Antibody Fv mutants against a bacterial cupin protein

The target is a bacterial (S)-ureidoglycine aminohydrolase cupin domain-containing protein: MSKVKIEKLSSEEQNKRNISNWPIWKKKRSRFDWFYEAEEECLILKGHVVVETDEGIFHLKKGDFVTFSQGLKCIWDIKEEIKKHYHFKE

The starting Fv, numbered sequentially along each chain, is: VH: EVQLVQSGAEVKKPGSSVKVSCKASGYTFSATIFHWVRQAPGQGLEWIGEIISLDGSTKYNQKFKDRATLTVDKSTSTAYMELSSLRSEDTAVYYCARGVQMRMGGSFLVWGQGTLVTVSS VL: DIQMTQSPSSVSASVGDRVTITCKASQSIDDNLAWYQQKPGKSPKLLIYKATNLESGVPSRFSDSGSGTDFTLTISSLQPEDFATYFCQQNEDSGLTFGGGTKVEIK

Here is the predicted structure of the unmutated complex.
């Protein structure tokens, strides 16, 4: 099962999940390793990121709703400054 | 309650090694990043490195990469930091610490109580 | 490595005083800054993360302002339990580094 899941959520679904109240994270162009100690859900508001994993390479862009599984080890390669809502599941 | 409990104080001679343990309780060990930080007397904090409990992969501060070895034992929920070729300037309190993913970034919410390592002739 | 320059190294203050502590990064760290309080013989305690977010249970008299390279921790009205050493820490992806610390002492 892929540890990166990308989907599109309707405005109605985003409202149901209260995503607009999730905290914001921003980061400039950069490249770094990341390890998910917990599952993260996020909605990409701006930017372009390439996430490199042992399962493949994933492109994140505006409008993507992305779920990162607990235990995922990846490289974030931020091509354009990213802005996202995020929520960690514990 | 989430806790990190470290092994007791050690007195060592120059040229020897020390291995400090950090036992985790109150949460799942298997997908945790453990950090090690030290504080020499009257000095600030210095990051030594980190280890991912899932696969044992490590990153080290360049200053320590040739002398520090981080390991984990999943069966006992324990992380270890070994420092070799000890010198008097390695006298410090050594902490293990863990961040909290909910806050995006490497902020250390949970700290062990610290282990004093004294290196003297 | 990103160097963190913290000032002052110490401050002598009275209960009720406003205390400010500055932290300067050698390059932009956006909002990737944390503040810690440490009392003698104790482990550091997280106060503020991501520059402006107060950790749960930390009194509202603690706050941070700034972003990029210049950050200020403020204690709006110093309490007896606030006499401690304070450290800033950056967690941008070029390594983890701490400021040198600021000791807040009773006057």

Nothing here is measured in an assay; all structures and effects on binding are a model's predictions.

1. Q: What happens when two arginines in CDR-H3 are replaced, in VH R98→D/R103→V? A: The mutant ranks about the same as the parent sequence, which stays as it is. VH R98 forms a salt bridge with target E37, whereas aspartate puts a like charge beside it. VH R103 only grazes target Y86, whereas valine packs against target W25, Y86 and F88. Elsewhere, VH T28 gains target Q70 and VH L54 loses target G71. Better packing may offset poorer charge pairing, but neither edit is tested alone here.

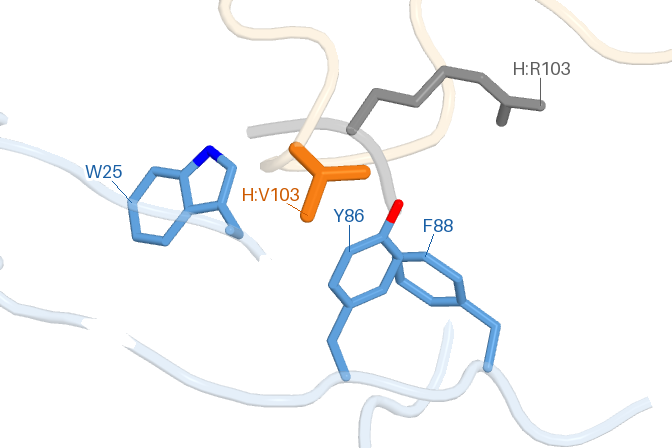
VH R103→V near target W25, Y86 and F88, with the old binder laid onto the new pose, the old side chain gray, the new one orange and target residues blue. Only one of the repeated predictions is pictured each time, with dashes for its possible hydrogen bonds; the discussion ignores those that don't recur across predictions.

2. Q: How does VH T32→V/M102→V, with one edit in CDR-H1 and one in CDR-H3, compare? A: It is expected neither to help nor to hurt, and is not kept. VH residue 32 only brushes target F35 and E37, whether threonine or valine. VH M102 lies against target F88 and E90, while the shorter valine makes no lasting contact, which suggests that this methionine's packing contributes little in the starting pose.

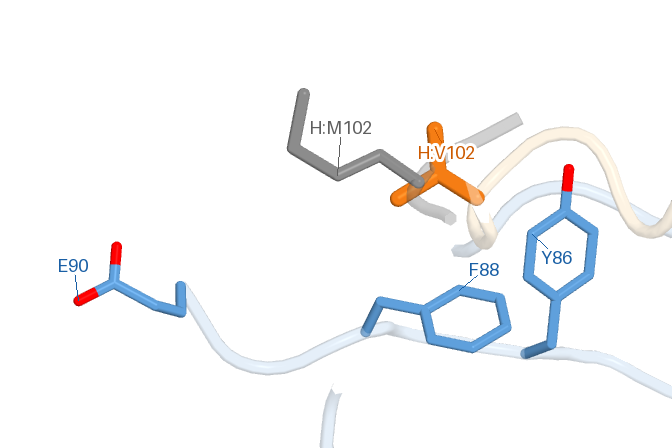
VH M102→V, shown with target Y86, F88 and E90.

3. Q: What does VH I33→H do in CDR-H1? A: It ranks lower, so isoleucine stays. VH I33 packs against target F35 and E37 and makes a backbone hydrogen bond to E37. The histidine mutant cannot be placed reliably, so its contacts are unknown. A flat, polar ring may fit beside target F35 less well than a branched hydrocarbon does.

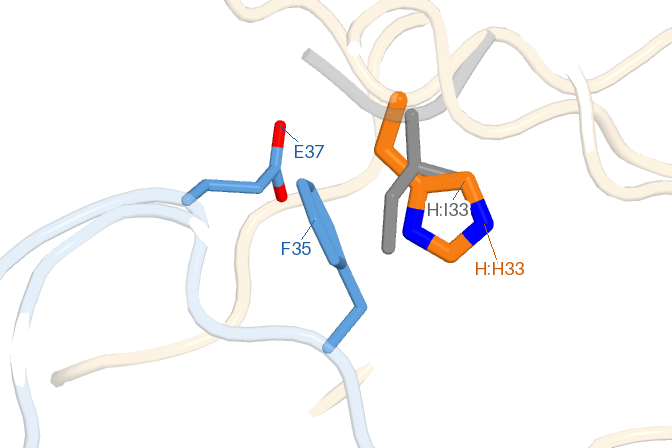
VH I33→H near target F35 and E37, with the mutant laid onto the earlier design's pose.

4. Q: Suppose VL E92→N removes a negative charge from CDR-L3. What follows? A: The ranking is essentially unchanged, and glutamate stays. VL E92 forms a salt bridge with target K27, which the shorter, neutral asparagine scarcely reaches. This bridge appears to add little, perhaps because pairing the charges barely repays the cost of taking water away from them.

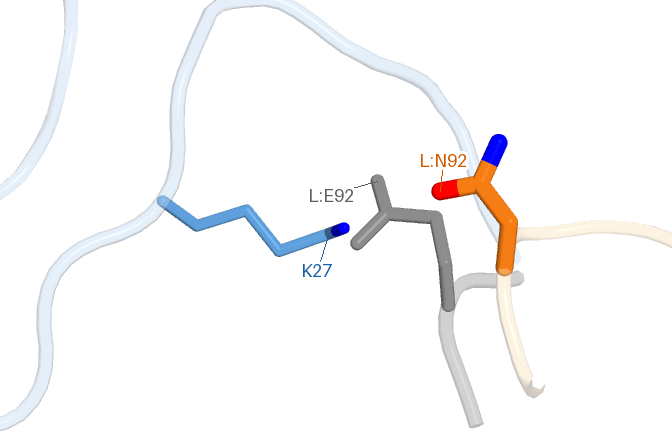
VL E92→N beside target K27.

5. Q: VH I52→L exchanges one isomer for another in CDR-H2. What is the effect? A: The edit is expected to hurt and is dropped. VH I52 rests against target F35, but the leucine mutant yields no trustworthy pose for comparison. Since the two residues share their size and hydrophobic character, the position of the branch is a plausible cause.

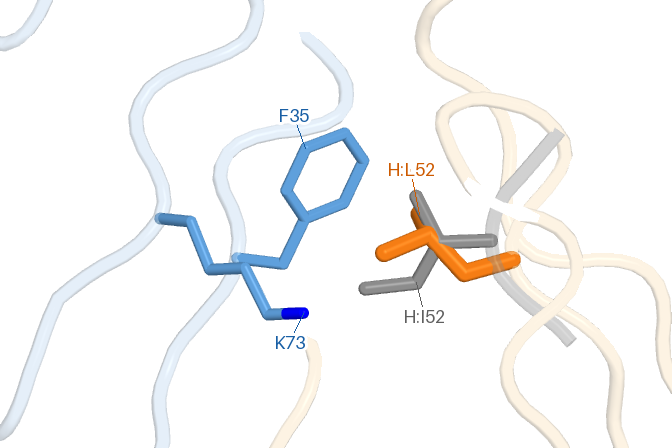
VH I52→L, shown with target F35 and K73.

6. Q: What about VH S57→G, further along CDR-H2? A: The mutant ranks level with the parent sequence and is not adopted. Serine hydrogen-bonds to target K73, while glycine has no side chain and makes no persistent contact. Elsewhere, VH M104 picks up packing against target W34. The hydrogen bond seems dispensable, possibly because VH D55 also pairs with that lysine.

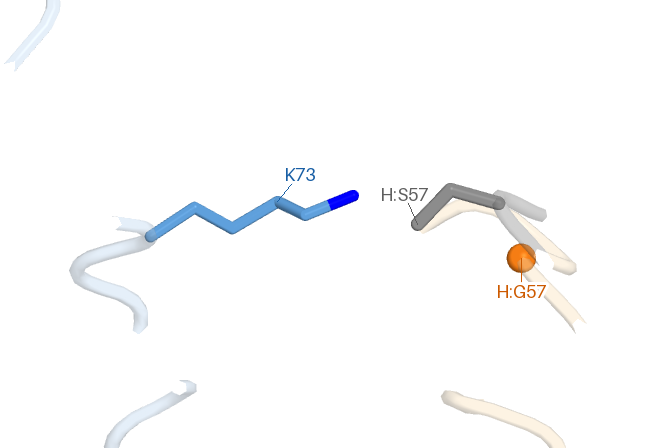
VH S57→G beside target K73.

7. Q: What comes of placing proline in CDR-H3 with VH R103→P? A: The modelled interface improves, and this mutant becomes the parent sequence. Where arginine only skims target Y86, proline packs against target W25, W34, K84, Y86 and F88. Its neighbour VH M104 also gains target K27, F32 and W34. A compact nonpolar ring probably suits this largely aromatic patch better than a long charged chain, and proline's restricted backbone may hold the loop so that the methionine packs too.

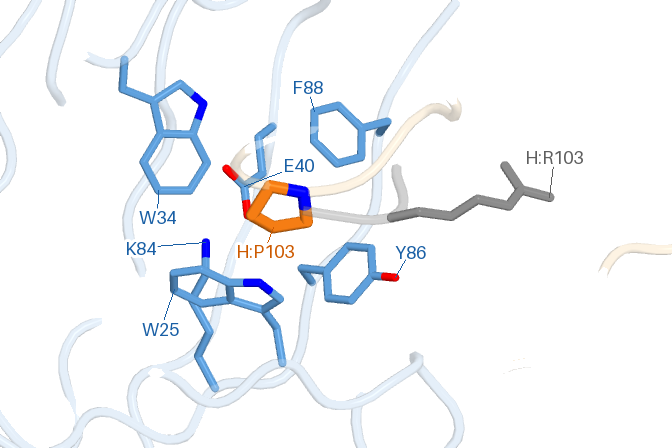
VH R103→P among target W25, W34, E40, K84, Y86 and F88, with the old binder laid onto the new pose.

8. Q: How does VH I33→V/D55→S, spanning CDR-H1 and CDR-H2, fare? A: It ranks far lower, and neither edit is kept. In the parent sequence, VH I33 sits against target F35 and E37, with a backbone hydrogen bond to the latter, and VH D55 forms a salt bridge with target K73. The mutant's pose is too uncertain to read. Valine is smaller and serine is uncharged, so either packing or charge pairing could suffer, and the two effects cannot be separated.

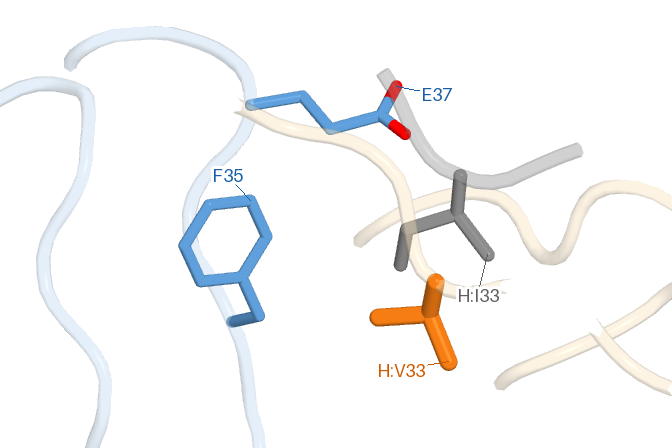
VH I33→V, shown with target F35 and E37.

9. Q: What does VH T32→V do on its own? A: It makes no appreciable difference to the ranking, and threonine stays. Either side chain only brushes target F35 and E37, although neighbouring VH A31 loses its packing against target Q70 in the mutant. Trading a hydroxyl for a methyl probably matters little at a CDR-H1 position so loosely engaged.

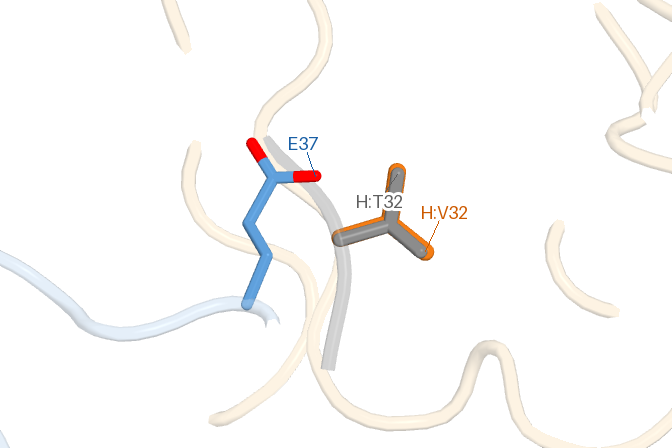
VH T32→V beside target E37.

10. Q: How does valine compare with proline in CDR-H3, in VH P103→V? A: The modelled interface deteriorates sharply, so proline is retained. Valine still meets target W25, Y86 and F88, but not W34 or K84. VH M104 loses target K27, F32 and W34, while VH M102 moves against target F32, W34 and W76. This rearrangement suggests that hydrophobicity alone is insufficient, and that proline also sets the shape of the loop.

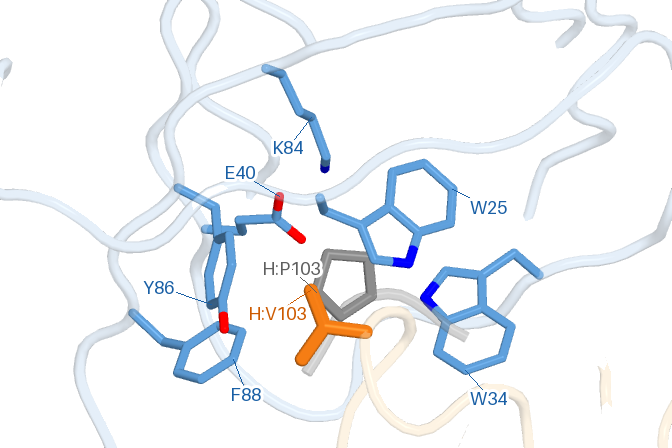
VH P103→V among target W25, W34, E40, K84, Y86 and F88.

11. Q: What if VH I52→V shortens this CDR-H2 side chain by one carbon? A: The mutant ranks lower and is set aside. Valine still packs against target F35, but VH P103 loses its contact with target Y86. The local contacts do not explain the drop. Because leucine also ranks lower here, the site seems to favor both the length and the branching of isoleucine.

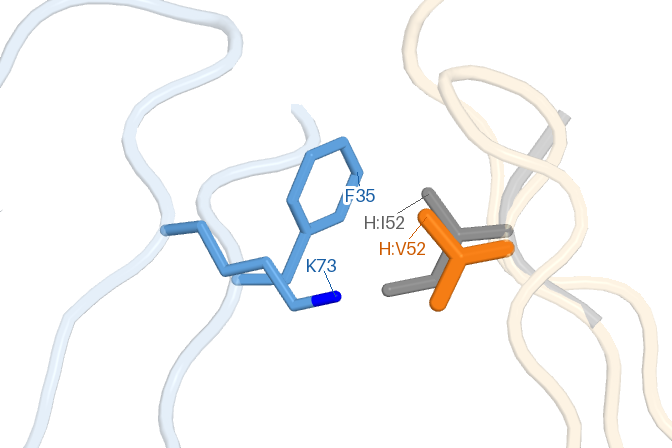
VH I52→V, shown with target F35 and K73.

12. Q: What results from editing CDR-H1 and CDR-L1 together, in VH T28→N/VL N32→D? A: The pair is expected to help, and both edits enter the parent sequence. VH residue 28 goes from no stable contact to a glancing one with target Q70. VL N32 hardly reaches target K27, whereas aspartate, similar in size but charged, forms a salt bridge with it. VL D30 also gains a hydrogen bond to the backbone of target K28. An added acid plausibly suits this lysine-rich stretch, though the gain can be assigned only to the pair.

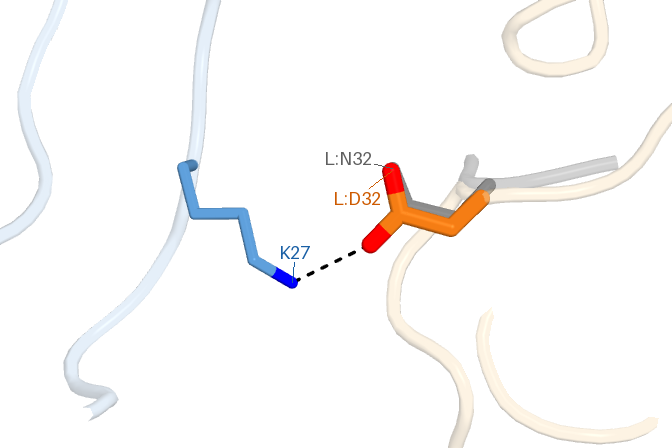
VL N32→D beside target K27.

13. Q: VL G95→L adds a bulky side chain to CDR-L3. Where does that mutant rank? A: It ranks about even with the parent sequence, which keeps glycine. Neither residue makes sustained contact with the target, so the added hydrophobic surface apparently finds no partner there.

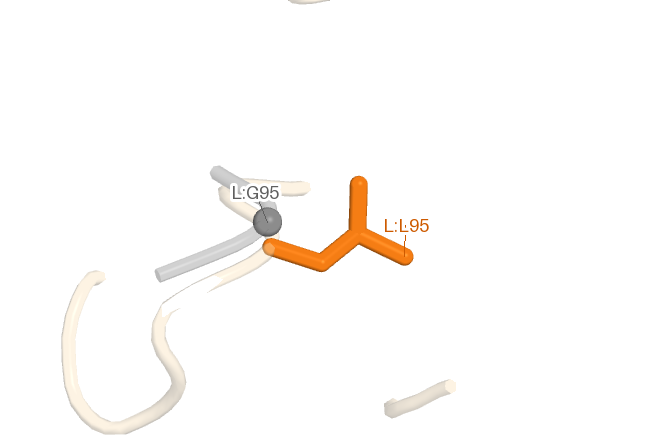
VL G95→L, with no target residue close enough to be drawn.

14. Q: What is the effect of VH I33→V/P103→Y, in CDR-H1 and CDR-H3? A: These edits are expected to hurt greatly and are discarded. VH V33 still packs against target F35 and E37 but lacks the backbone hydrogen bond to E37. Tyrosine keeps target W25, Y86 and F88, yet loses W34 and the backbone hydrogen bond to W25 that proline makes in the current parent sequence. VH M104 leaves target W25 and K27, and VH M102 shifts from target Y86 to W25, W34 and W76. The shift resembles that in mutant 10, although either edit may contribute to the drop.

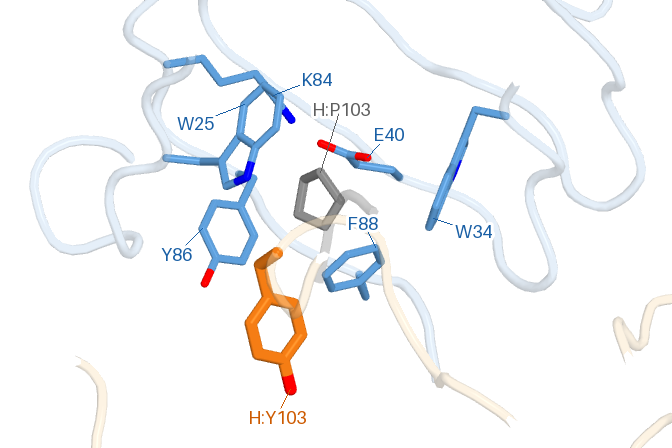
VH P103→Y among target W25, W34, E40, K84, Y86 and F88.

15. Q: What happens when VH A31→K/R98→N adds a positive charge to CDR-H1 and removes one from CDR-H3? A: The modelled interface deteriorates greatly, and the parent sequence stands. VH A31 nestles against target F35, E37 and Q70, while lysine contacts Q70 and G71. At VH 98, the salt bridge to target E37 becomes a hydrogen bond. VH P103 loses target W34 and its backbone bond to W25, VH M102 trades target Y86 for W34, and VL K50 comes near the like charge of target K27. Since mutant 1 loses the same bridge without falling in rank, the bulky lysine is a suspect, but neither mutant isolates an edit.

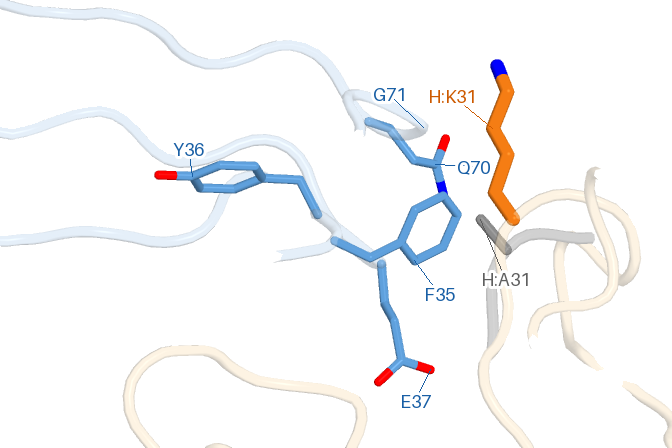
VH A31→K, shown with target F35, Y36, E37, Q70 and G71.

16. Q: How does VL D32→L, a hydrocarbon in place of an acid in CDR-L1, perform? A: It ranks lower, and aspartate stays. Leucine packs against target K27 but cannot form the salt bridge that aspartate makes. This single edit supports the inference that charge pairing matters at VL 32, more than it seems to at VL 92, which meets the same lysine.

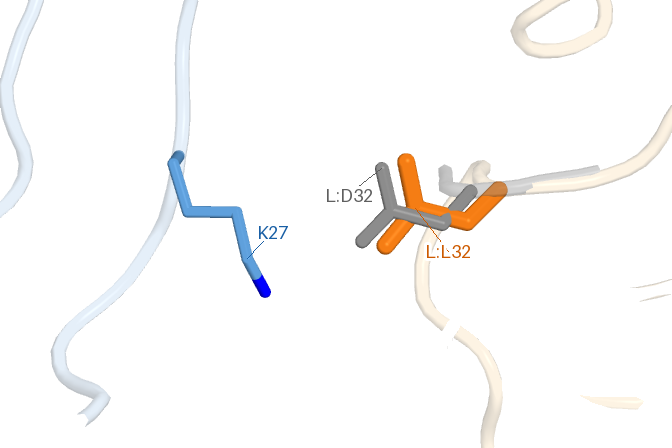
VL D32→L beside target K27.

The best design overall is mutant 12, carrying VH T28→N/R103→P and VL N32→D. It ranks far higher than the start, and its interface is predicted with moderate confidence: VH: EVQLVQSGAEVKKPGSSVKVSCKASGYNFSATIFHWVRQAPGQGLEWIGEIISLDGSTKYNQKFKDRATLTVDKSTSTAYMELSSLRSEDTAVYYCARGVQMPMGGSFLVWGQGTLVTVSS VL: DIQMTQSPSSVSASVGDRVTITCKASQSIDDDLAWYQQKPGKSPKLLIYKATNLESGVPSRFSDSGSGTDFTLTISSLQPEDFATYFCQQNEDSGLTFGGGTKVEIK

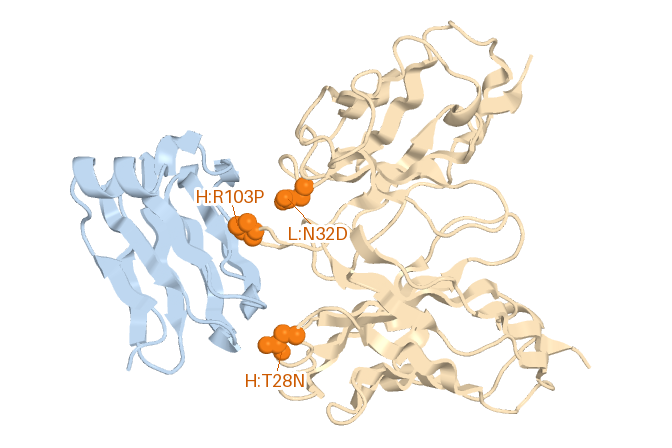
The whole final complex, with the target pale blue, the binder pale orange and the side chains that differ from the start as orange spheres.

The predictions favor a binder that covers the target's aromatic residues closely and meets its lysines with acids. At the patch of target W25, W34, Y86 and F88, they favor proline at VH 103, with VH M104 packing alongside. Around target F35, they favor isoleucine at VH 33 and VH 52, and possibly a small residue at VH 31. Opposite target K27, they favor aspartate at VL 32. The salt bridges from VH D55 to target K73 and from VH R98 to target E37 remain in the best design, though neither is tested alone.

The edits to avoid, by the same predictions, are arginine or valine at VH 103, histidine at VH 33, leucine or valine at VH 52, and leucine at VL 32. Valine at VH 33, tyrosine at VH 103 and lysine at VH 31 deserve caution, since each appears only in pairs that rank far lower. VH 32, VH 57, VL 92 and VL 95 tolerate the edits tried, whereas even a conservative edit beside the target's aromatic rings can be expected to weaken binding.